# Nanobody design against a Dermacoccus toxin

Target, a toxin from Dermacoccus: MDDAVTLHPSAFKHGLSAEDVTQAWMTGFARQARLEDDQPERYLRIGVDTKGRPVEVVALVFDQKRTLIIHAMPVRKATLDLLEGRKR

Starting nanobody, numbered sequentially along the chain: QVQLQESGGGLVQAGGSLRLSCAASGHTFNIVVIGWFRQAPGKEREFVGAILLILDVISYADSVKDRFTISRDNAKNTVYLEMNNLKPEDTAVYYCAAHRFDPDDGSPLDDYKYWGQGTQVTVSS

Folding the sequences together gives this model.
């Protein structure tokens, strides 16, 4: 089965393109925080979009195979601090 | 109050390699991202790659993926762009640029405010 990444309309509320959001998600995989333990799992990443802009992205992951991006925006300081504080 | 200085450009034959440096000085605390951009004559400036410094998240433009590598040396406040297998179409002025958080609030980062003067890379066939 293919692991698919799709974008919910809510991911566009802050004006980022699908390409920018998808790239930020894919580049941010090394540093993520799990926000929800129940199904679907919910993850936060900070990645870099096609313009070099740091972007925070939230996605739901279903059955470890399908990813639905539900939120994306230019990173906020609090979001960066959250991920820095969870550094291992 | 941040100054960025690129170095390492020059003339190289196609297939060759160069390493560019971006040295940061001044008030460098809160620099979050260092990005590399390039502009060829008669073309718009384009994104090459970037590093989100605190998290070591790195991204590249598709056109340079697998040929260019970004790395850093924190002791020197320097970010590098290693360019391999250079092609004539890589000829451009290369710039480094920085995002820096405003320490006053949690406003989103959305602009590169600080730019170097650029270094010329010329790739001959």
């Amino acid at each position: 089965m293919d692991d698919a990444v799709t974008l919910h309309p809510s991911a566009f509320k802050h004006g980022l393109s699908a390409e920018d959001v998808t790239q930020a998600w894919m580049t941010g995989f090394a540093r993520q925080a799990r926000l929800e333990d129940d199904q679907p799992e919910r993850y936060l990443r900070i990645g870099v979009d096609t313009k070099g802009r740091p972007v925070e992205v939230v996605a739901l992951v279903f059955d470890q195979k399908r990813t639905l991006i539900i939120h994306a925006m230019p990173v906020r300081k609090a979001t960066l601090d959250l991920l820095e504080g969870r550094k291992r | 109050q941040v100054q960025l200085q690129e170095s390492g450009g020059g003339l190289v034959q196609a297939g060759g390699s160069l390493r560019l440096s971006c040295a940061a000085s001044g008030h460098t605390f809160n620099i979050v991202v260092i990005g590399w951009f390039r502009q060829a004559p008669g073309k718009e400036r384009e994104f090459v790659g970037a590093i989100l410094l605190i998290l070591d998240v790195i991204s590249y433009a598709d056109s340079v993926k697998d040929r260019f590598t970004i790395s850093r040396d924190n002791a020197k406040n320097t970010v590098y762009l290693e360019m391999n297998n250079l092609k004539p179409e890589d000829t451009a002025v290369y710039y480094c640029a920085a995002h820096r958080f405003d320490p006053d609030d949690g406003s989103p980062l959305d602009d590169y405010k600080y730019w170097g003067q650029g270094t010329q890379v010329t790739v001959s066939s």

All structures and binding outcomes here are computed predictions, with no experiment behind them.

## CDR3 along the target's Arg53 and Pro54

The first variant combines H99I, S107K and P108V, and predicted affinity improves greatly. In CDR3, His99 packs against the target's Pro54, whereas Ile99 lies against Arg53, whose aliphatic stem can suit a nonpolar neighbor. Lys107 gains a backbone-to-backbone hydrogen bond with the target's Lys77, and Val108 gives up the proline's contact with Pro74. The whole pose shifts, so no single change can take the credit. All three carry forward in the best design so far.

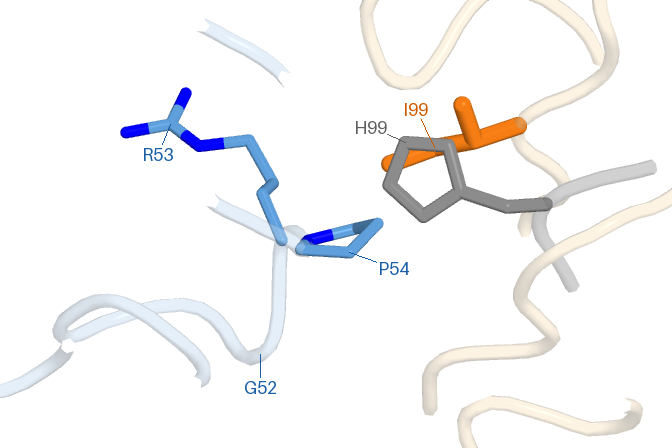
H99I beside the target's Gly52, Arg53 and Pro54, with the old side chain in gray, the new one in orange and target residues in blue. Each close-up shows one of several predicted models, with close polar atoms joined by dashes; the text counts only contacts that most of the models share.

In this binder, L109K reduces predicted binding. Leu109 in CDR3 rests on the target's Pro54 and Val75, while lysine finds no steady partner. A charge may be poorly accommodated by this nonpolar patch, and the leucine stays.

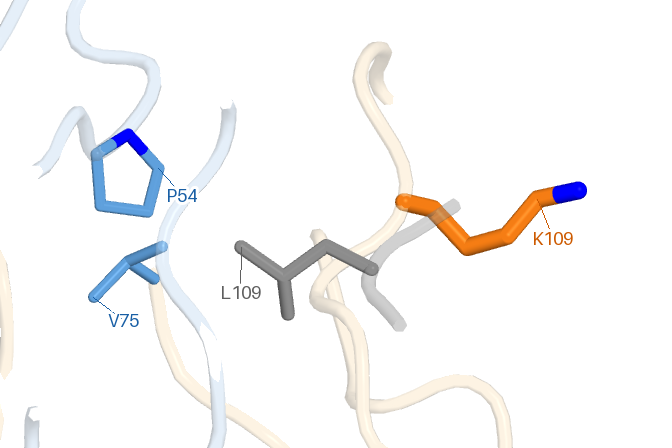
L109K with the target's Pro54 and Val75.

For modelled binding to the target, Y112I is very harmful. Tyr112 in CDR3 hydrogen-bonds to the backbone of the target's Lys51 and packs against Lys51 and Arg53. Isoleucine is shorter, has no polar group and only grazes Lys51. The pose moves, and the binder's Ile99 leaves Arg53, suggesting that the tyrosine helps hold the loop in place.

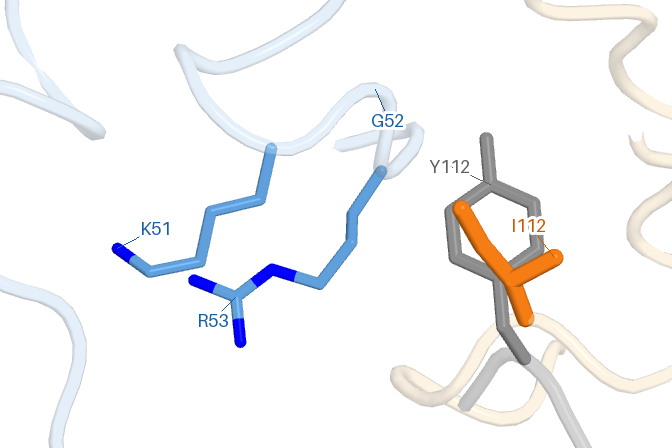
Y112I with the target's Lys51, Gly52 and Arg53.

## CDR2 and CDR1 on the target's helix and strands

Against the best design so far, L55G with G106R keeps predicted affinity near baseline. Leu55 in CDR2 packs against the target's Arg31, Ile46, Leu80 and Glu84 and makes a backbone hydrogen bond to Arg31, which glycine barely reaches. In CDR3, Gly106 brushes the target's Lys77, and arginine has no steady contact. The contacts do not explain why losing so much packing costs so little. Neither change is kept.

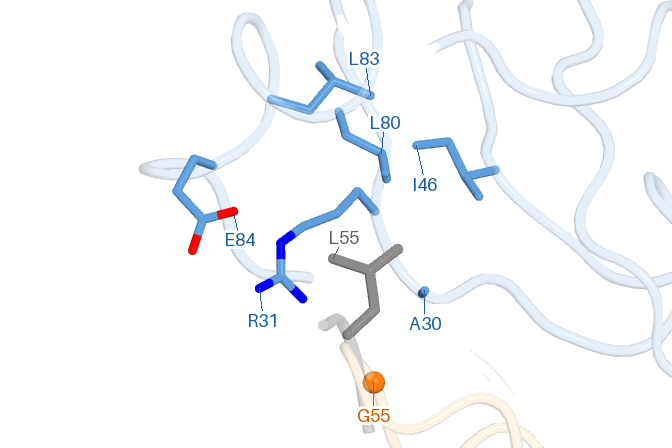
L55G with the target's Arg31, Ile46, Leu80, Leu83 and Glu84.

Consider V33R with S59Y, which greatly worsens predicted binding. Val33 in CDR1 sits on the target's Pro54, and Ser59 in CDR2 lightly touches its Val48 and Gly52. Both replacements are much larger, and the variant has no reliable docked structure. Crowding against the strands is plausible, but either change could be responsible.

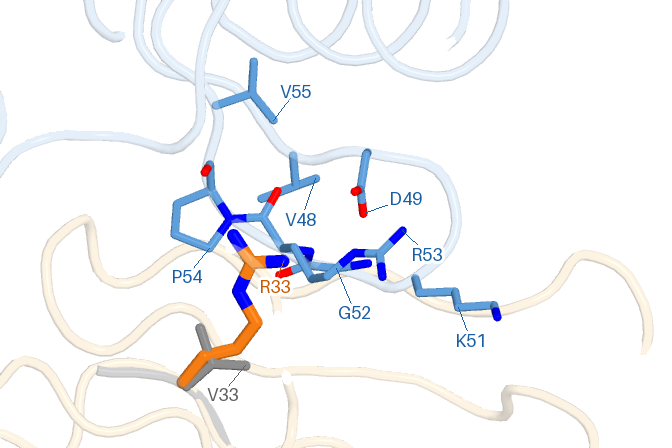
V33R laid onto the earlier design's pose, near the target's Val48, Gly52, Arg53 and Pro54.

## CDR3 beside the target's Lys51 and Arg53

Variant Y112W is predicted to lower affinity, though less severely than isoleucine. Tryptophan keeps the hydrogen bond to the target's Lys51 backbone but packs on Gly52 in place of Lys51 and Arg53. The salt bridge from the binder's Asp111 to Arg53 also disappears. The retained hydrogen bond may soften the cost of a ring that fits differently.

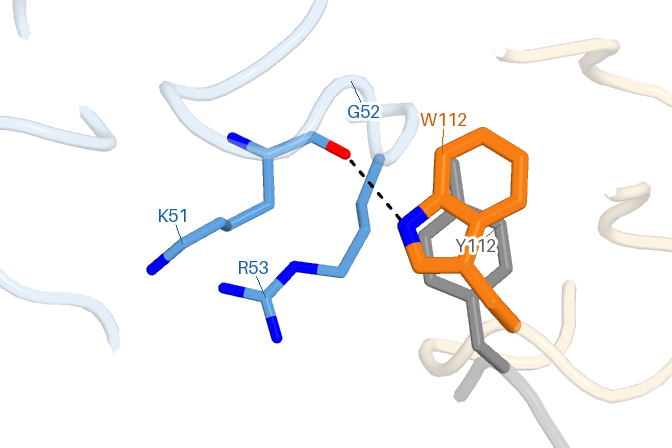
Y112W with the target's Lys51, Gly52 and Arg53.

With Y112L, computed affinity worsens sharply. Like isoleucine, leucine cannot make the tyrosine's hydrogen bond and scarcely meets the target's Lys51. Elsewhere, the binder's Leu52 comes off Pro54. Nonpolar bulk alone appears insufficient at position 112.

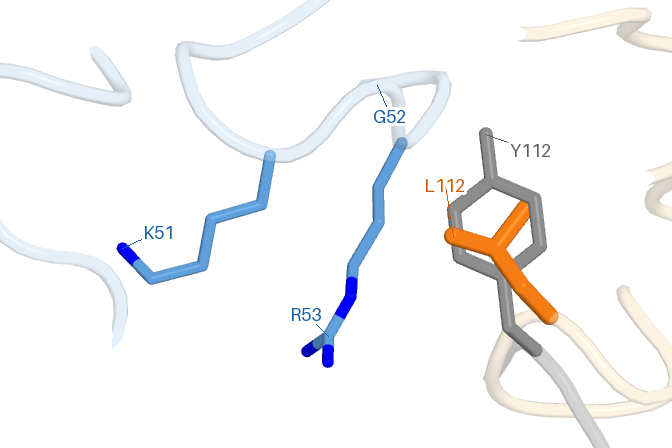
Y112L with the target's Lys51, Gly52 and Arg53.

In this binder, I99V reduces modelled binding. Valine is one carbon shorter than isoleucine and loses steady contact with the target's Arg53. The binder's Asp111 salt bridge and Tyr112 hydrogen bond go too, so Ile99 may support a cluster of interactions around that arginine. Isoleucine is retained.

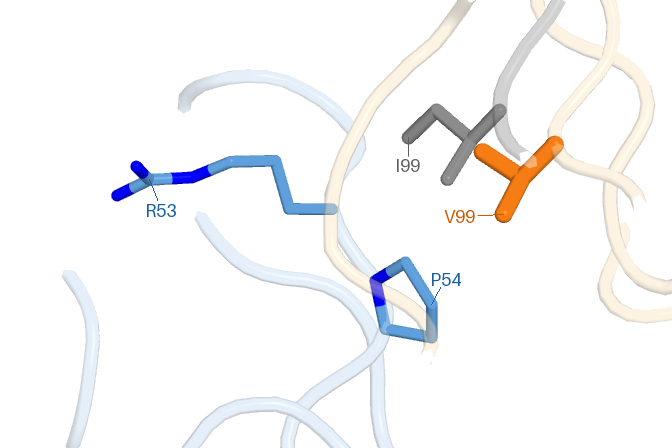
I99V with the target's Arg53 and Pro54.

## The nonpolar contacts of CDR2 and CDR3

For predicted binding, L52R is highly detrimental. The binder's Leu52, in CDR2, packs against the target's Pro54, and with arginine there the complex has no dependable pose. A long, charged side chain probably fits badly on this largely nonpolar strand surface.

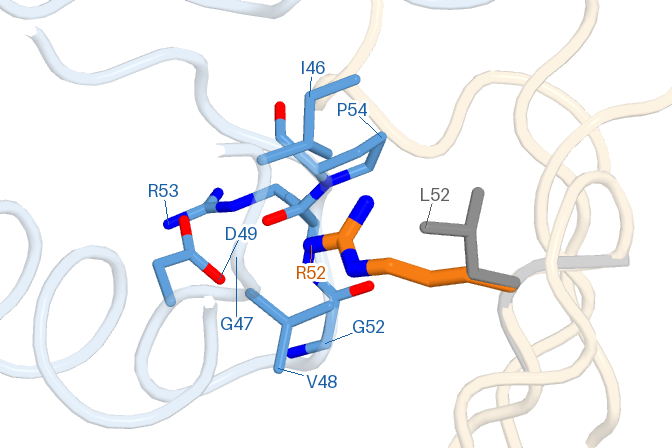
L52R laid onto the earlier design's pose, near the target's Ile46, Val48 and Pro54.

Relative to the best design so far, L55N, L109K and Y112K together lower predicted affinity steeply. Polar or charged groups replace the leucine on the target's Arg31 and Ile46, the leucine on Pro54 and Val75, and the tyrosine at Lys51. No convincing complex emerges. L109K is unfavorable alone, but the shares of the other two cannot be separated.

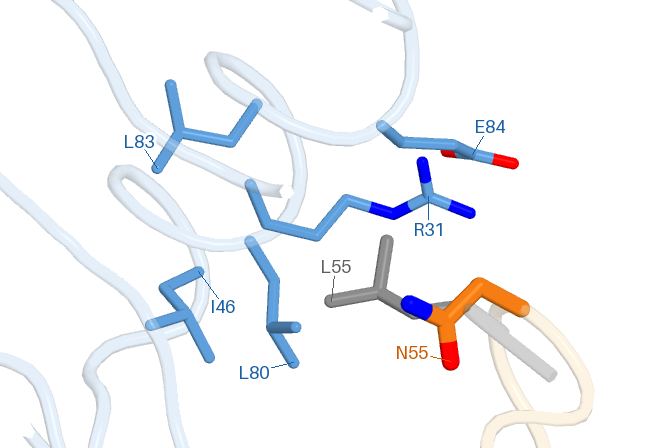
L55N laid onto the earlier design's pose, near the target's Arg31, Ile46, Leu80, Leu83 and Glu84.

Take L109A, which leaves predicted binding about where it is. Alanine loses the leucine's packing on the target's Pro54 and Val75, just as lysine does. That packing therefore seems dispensable, and the lysine's penalty more likely comes from its charge or length. Leu109 remains in the design.

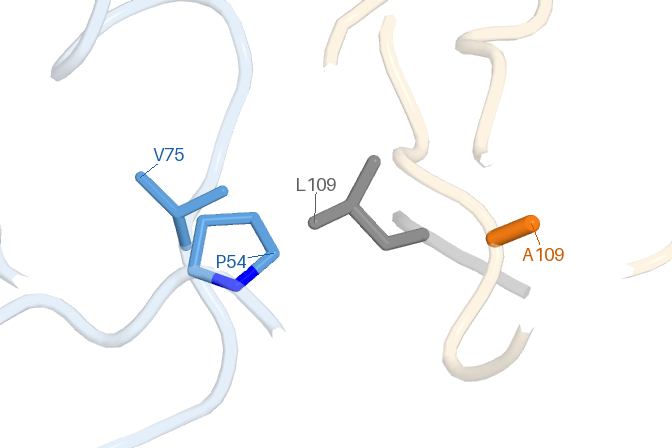
L109A with the target's Pro54 and Val75.

The variant carrying L55N, K107I and Y112L is predicted to be strongly affinity-lowering. It alters the binder's contacts at the target's Arg31, Lys77 and Lys51, and its position on the target becomes uncertain. Y112L is already very costly alone, so this says little about Asn55 or Ile107.

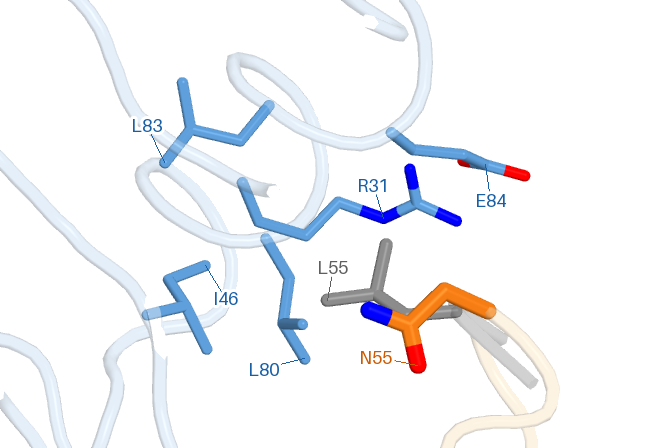
L55N in this variant, laid onto the earlier design's pose among the target's Arg31, Ile46, Leu80, Leu83 and Glu84.

Next come L55F and V57I, and predicted affinity improves. Phe55 keeps the leucine's packing partners and adds the target's Leu83, although the backbone hydrogen bond to Arg31 is gone. Ile57, also in CDR2, stays on the target's Val48, which the binder's Leu52 now reaches as well. Larger nonpolar side chains may cover the surface between strand and helix more fully, though neither change is tested alone. Both join the best design so far.

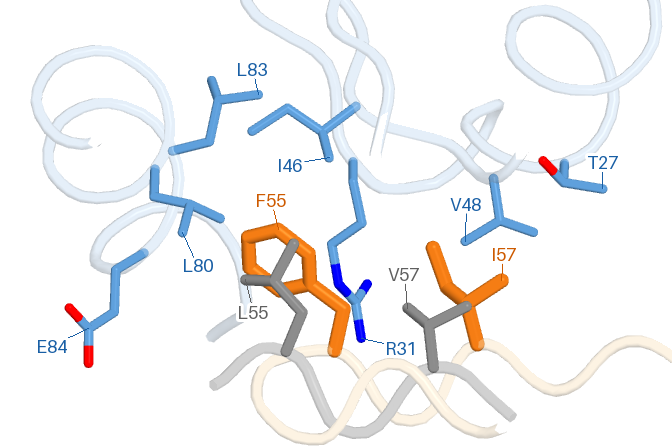
L55F and V57I with the target's Arg31, Ile46, Val48, Leu80, Leu83 and Glu84.

## CDR3's acidic residues and the strand face

In this binder, D110N does not appreciably alter predicted binding. Asp110 in CDR3 has no steady target contact, and asparagine only skims the target's Arg53. The negative charge here seems to matter little, and the change is not kept.

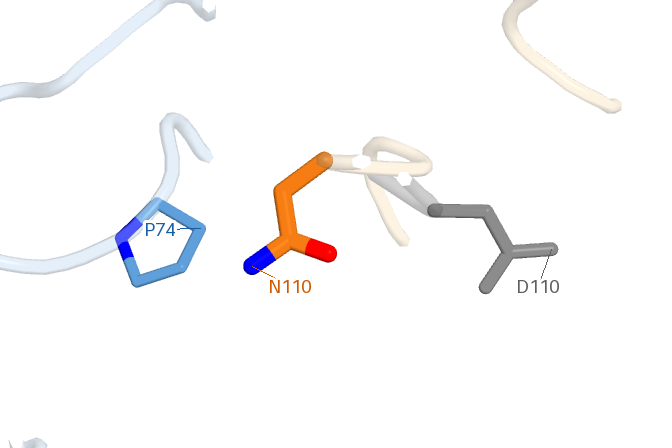
D110N with the target's Pro74.

For computed binding to the target, D105E is beneficial. Neither aspartate nor glutamate at this CDR3 position makes steady contact with the target. The binder's Val108 gains the target's Val75 as Leu109 leaves it, Lys107 loses its backbone bond to Lys77, and Phe55 leaves Leu80. These contacts do not explain the gain, which may reflect a subtle adjustment of the loop. Glu105 carries forward in the best design so far.

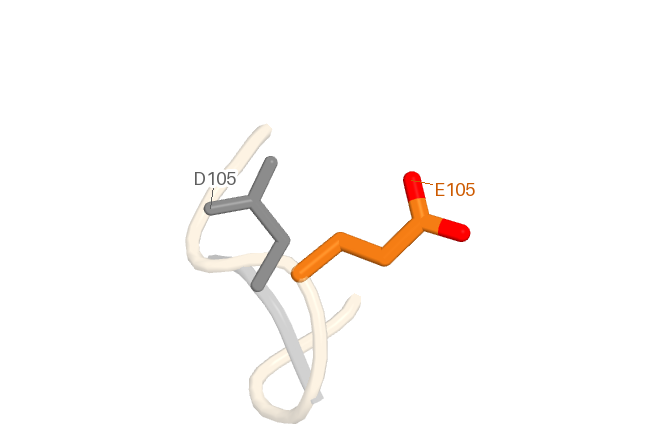
D105E, with no target residue close enough to be drawn.

With that design as the baseline, Y112H lowers predicted affinity by a wide margin. Histidine packs on the target's Gly52 but fails to reproduce the hydrogen bond to the Lys51 backbone, and the binder's Asp111 loses its salt bridge with Arg53. The ring is aromatic and polar, yet probably too short to stand in for tyrosine.

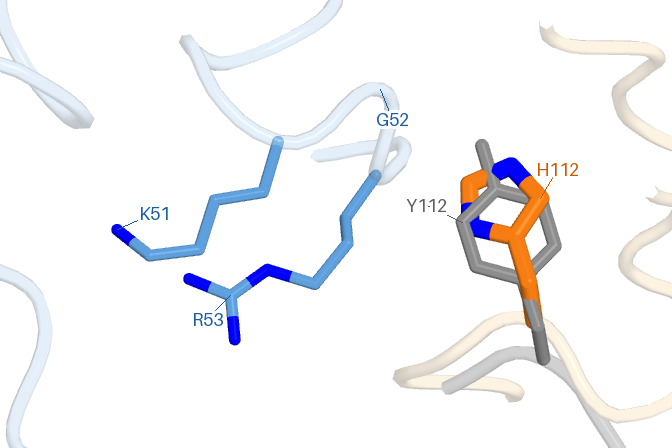
Y112H with the target's Lys51, Gly52 and Arg53.

Consider V33N, which leaves modelled binding roughly unchanged. The CDR1 valine's packing on the target's Pro54 gives way to a hydrogen bond from asparagine to the target's Gly52 backbone. One interaction may offset the other, so a compact polar residue appears tolerable. Val33 stays.

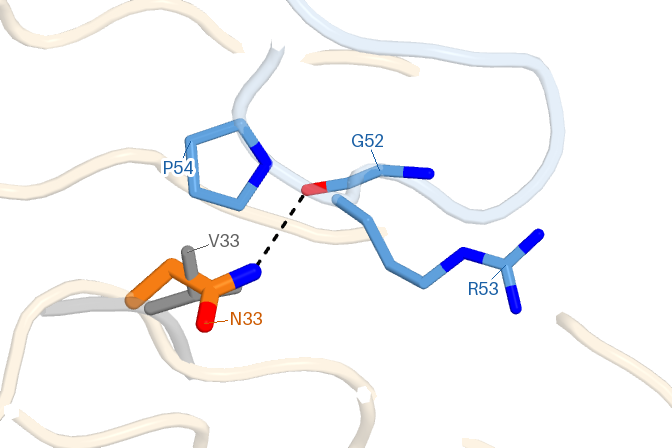
V33N with the target's Gly52, Arg53 and Pro54.

The pairing of F101R and Y112E is predicted to weaken affinity greatly. Phe101 in CDR3 packs against the target's Lys77, whereas arginine forms a salt bridge with Glu84 on the same helix. Glu112 has no steady contact, the pose shifts, and the binder's Asp111 separates from Arg53. Given the other results at 112, losing tyrosine could account for the drop, leaving the value of Arg101 unknown.

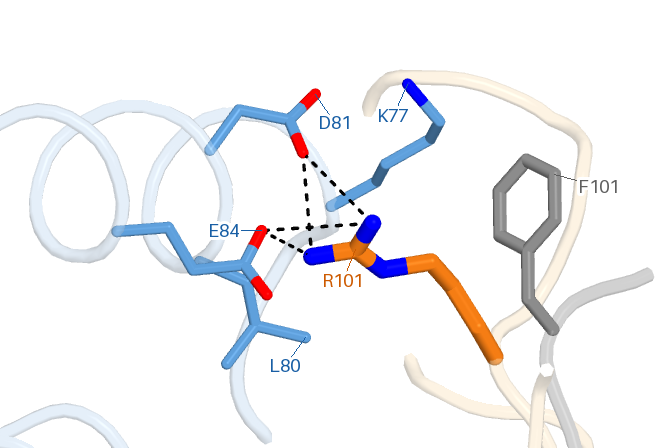
F101R with the target's Lys77, Leu80, Asp81 and Glu84.

With L52P, predicted affinity falls sharply. The binder's Leu52 spans the target's Val48 and Pro54, while proline barely meets Val48. The binder's Phe47, Ile54 and Phe55 also lose the target's Thr50, Glu84 and Leu83, respectively. Proline has less reach and constrains the backbone, which may distort CDR2.

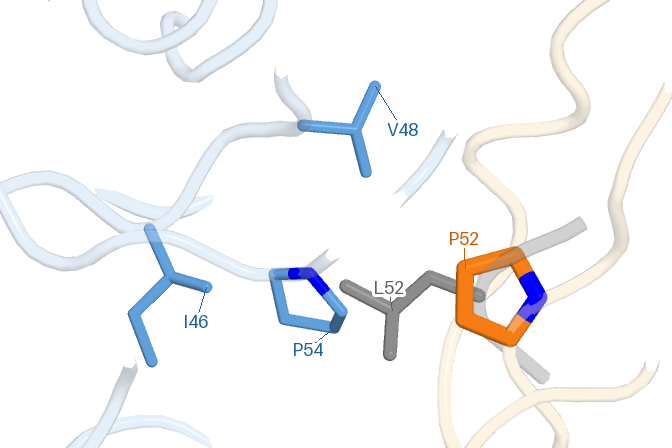
L52P with the target's Ile46, Val48 and Pro54.

## The resulting interface

The best design overall carries L55F, V57I, H99I, D105E, S107K and P108V. It has a confidently modelled interface and is predicted to bind far better than the starting nanobody.

Final sequence: QVQLQESGGGLVQAGGSLRLSCAASGHTFNIVVIGWFRQAPGKEREFVGAILLIFDIISYADSVKDRFTISRDNAKNTVYLEMNNLKPEDTAVYYCAAIRFDPDEGKVLDDYKYWGQGTQVTVSS

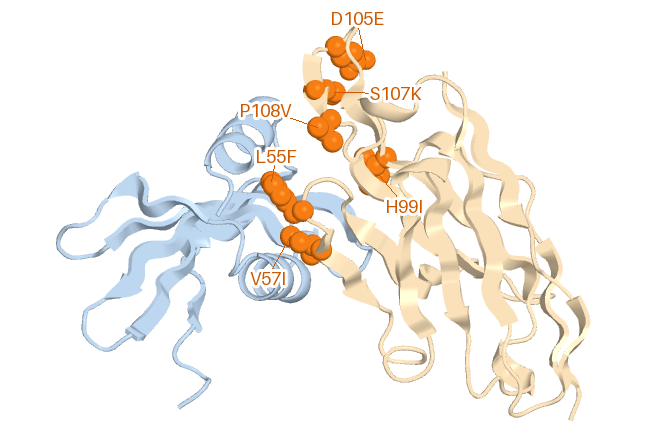
The final complex, with the target in pale blue, the binder in pale orange and side chains that differ from the start as orange spheres.

The predictions favor a binder that engages the target's Lys51 to Pro54 stretch precisely. Tyrosine at binder position 112 hydrogen-bonds to the Lys51 backbone, and every replacement tried fares worse. Isoleucine at 99 packs against Arg53 where valine falls short, and Asp111 supplies that arginine's salt bridge. Framework Phe47 covers the target's Thr50 to Gly52, though it is never varied.

On the adjoining surface, the predictions favor nonpolar CDR2 side chains: leucine at 52 over the target's Val48 and Pro54, and, as a pair, isoleucine at 57 on Val48 and phenylalanine at 55 among Arg31, Ile46, Leu83 and Glu84. The binder's Phe101 and Val108 lie against the target's Lys77. Glutamate is preferred to aspartate at 105 despite making no steady contact.

There is latitude for asparagine at binder positions 33 and 110 and for alanine at 109. The predictions argue against replacing Tyr112, shortening Ile99, placing arginine or proline at 52 or lysine at 109, and combining arginine at 33 with tyrosine at 59.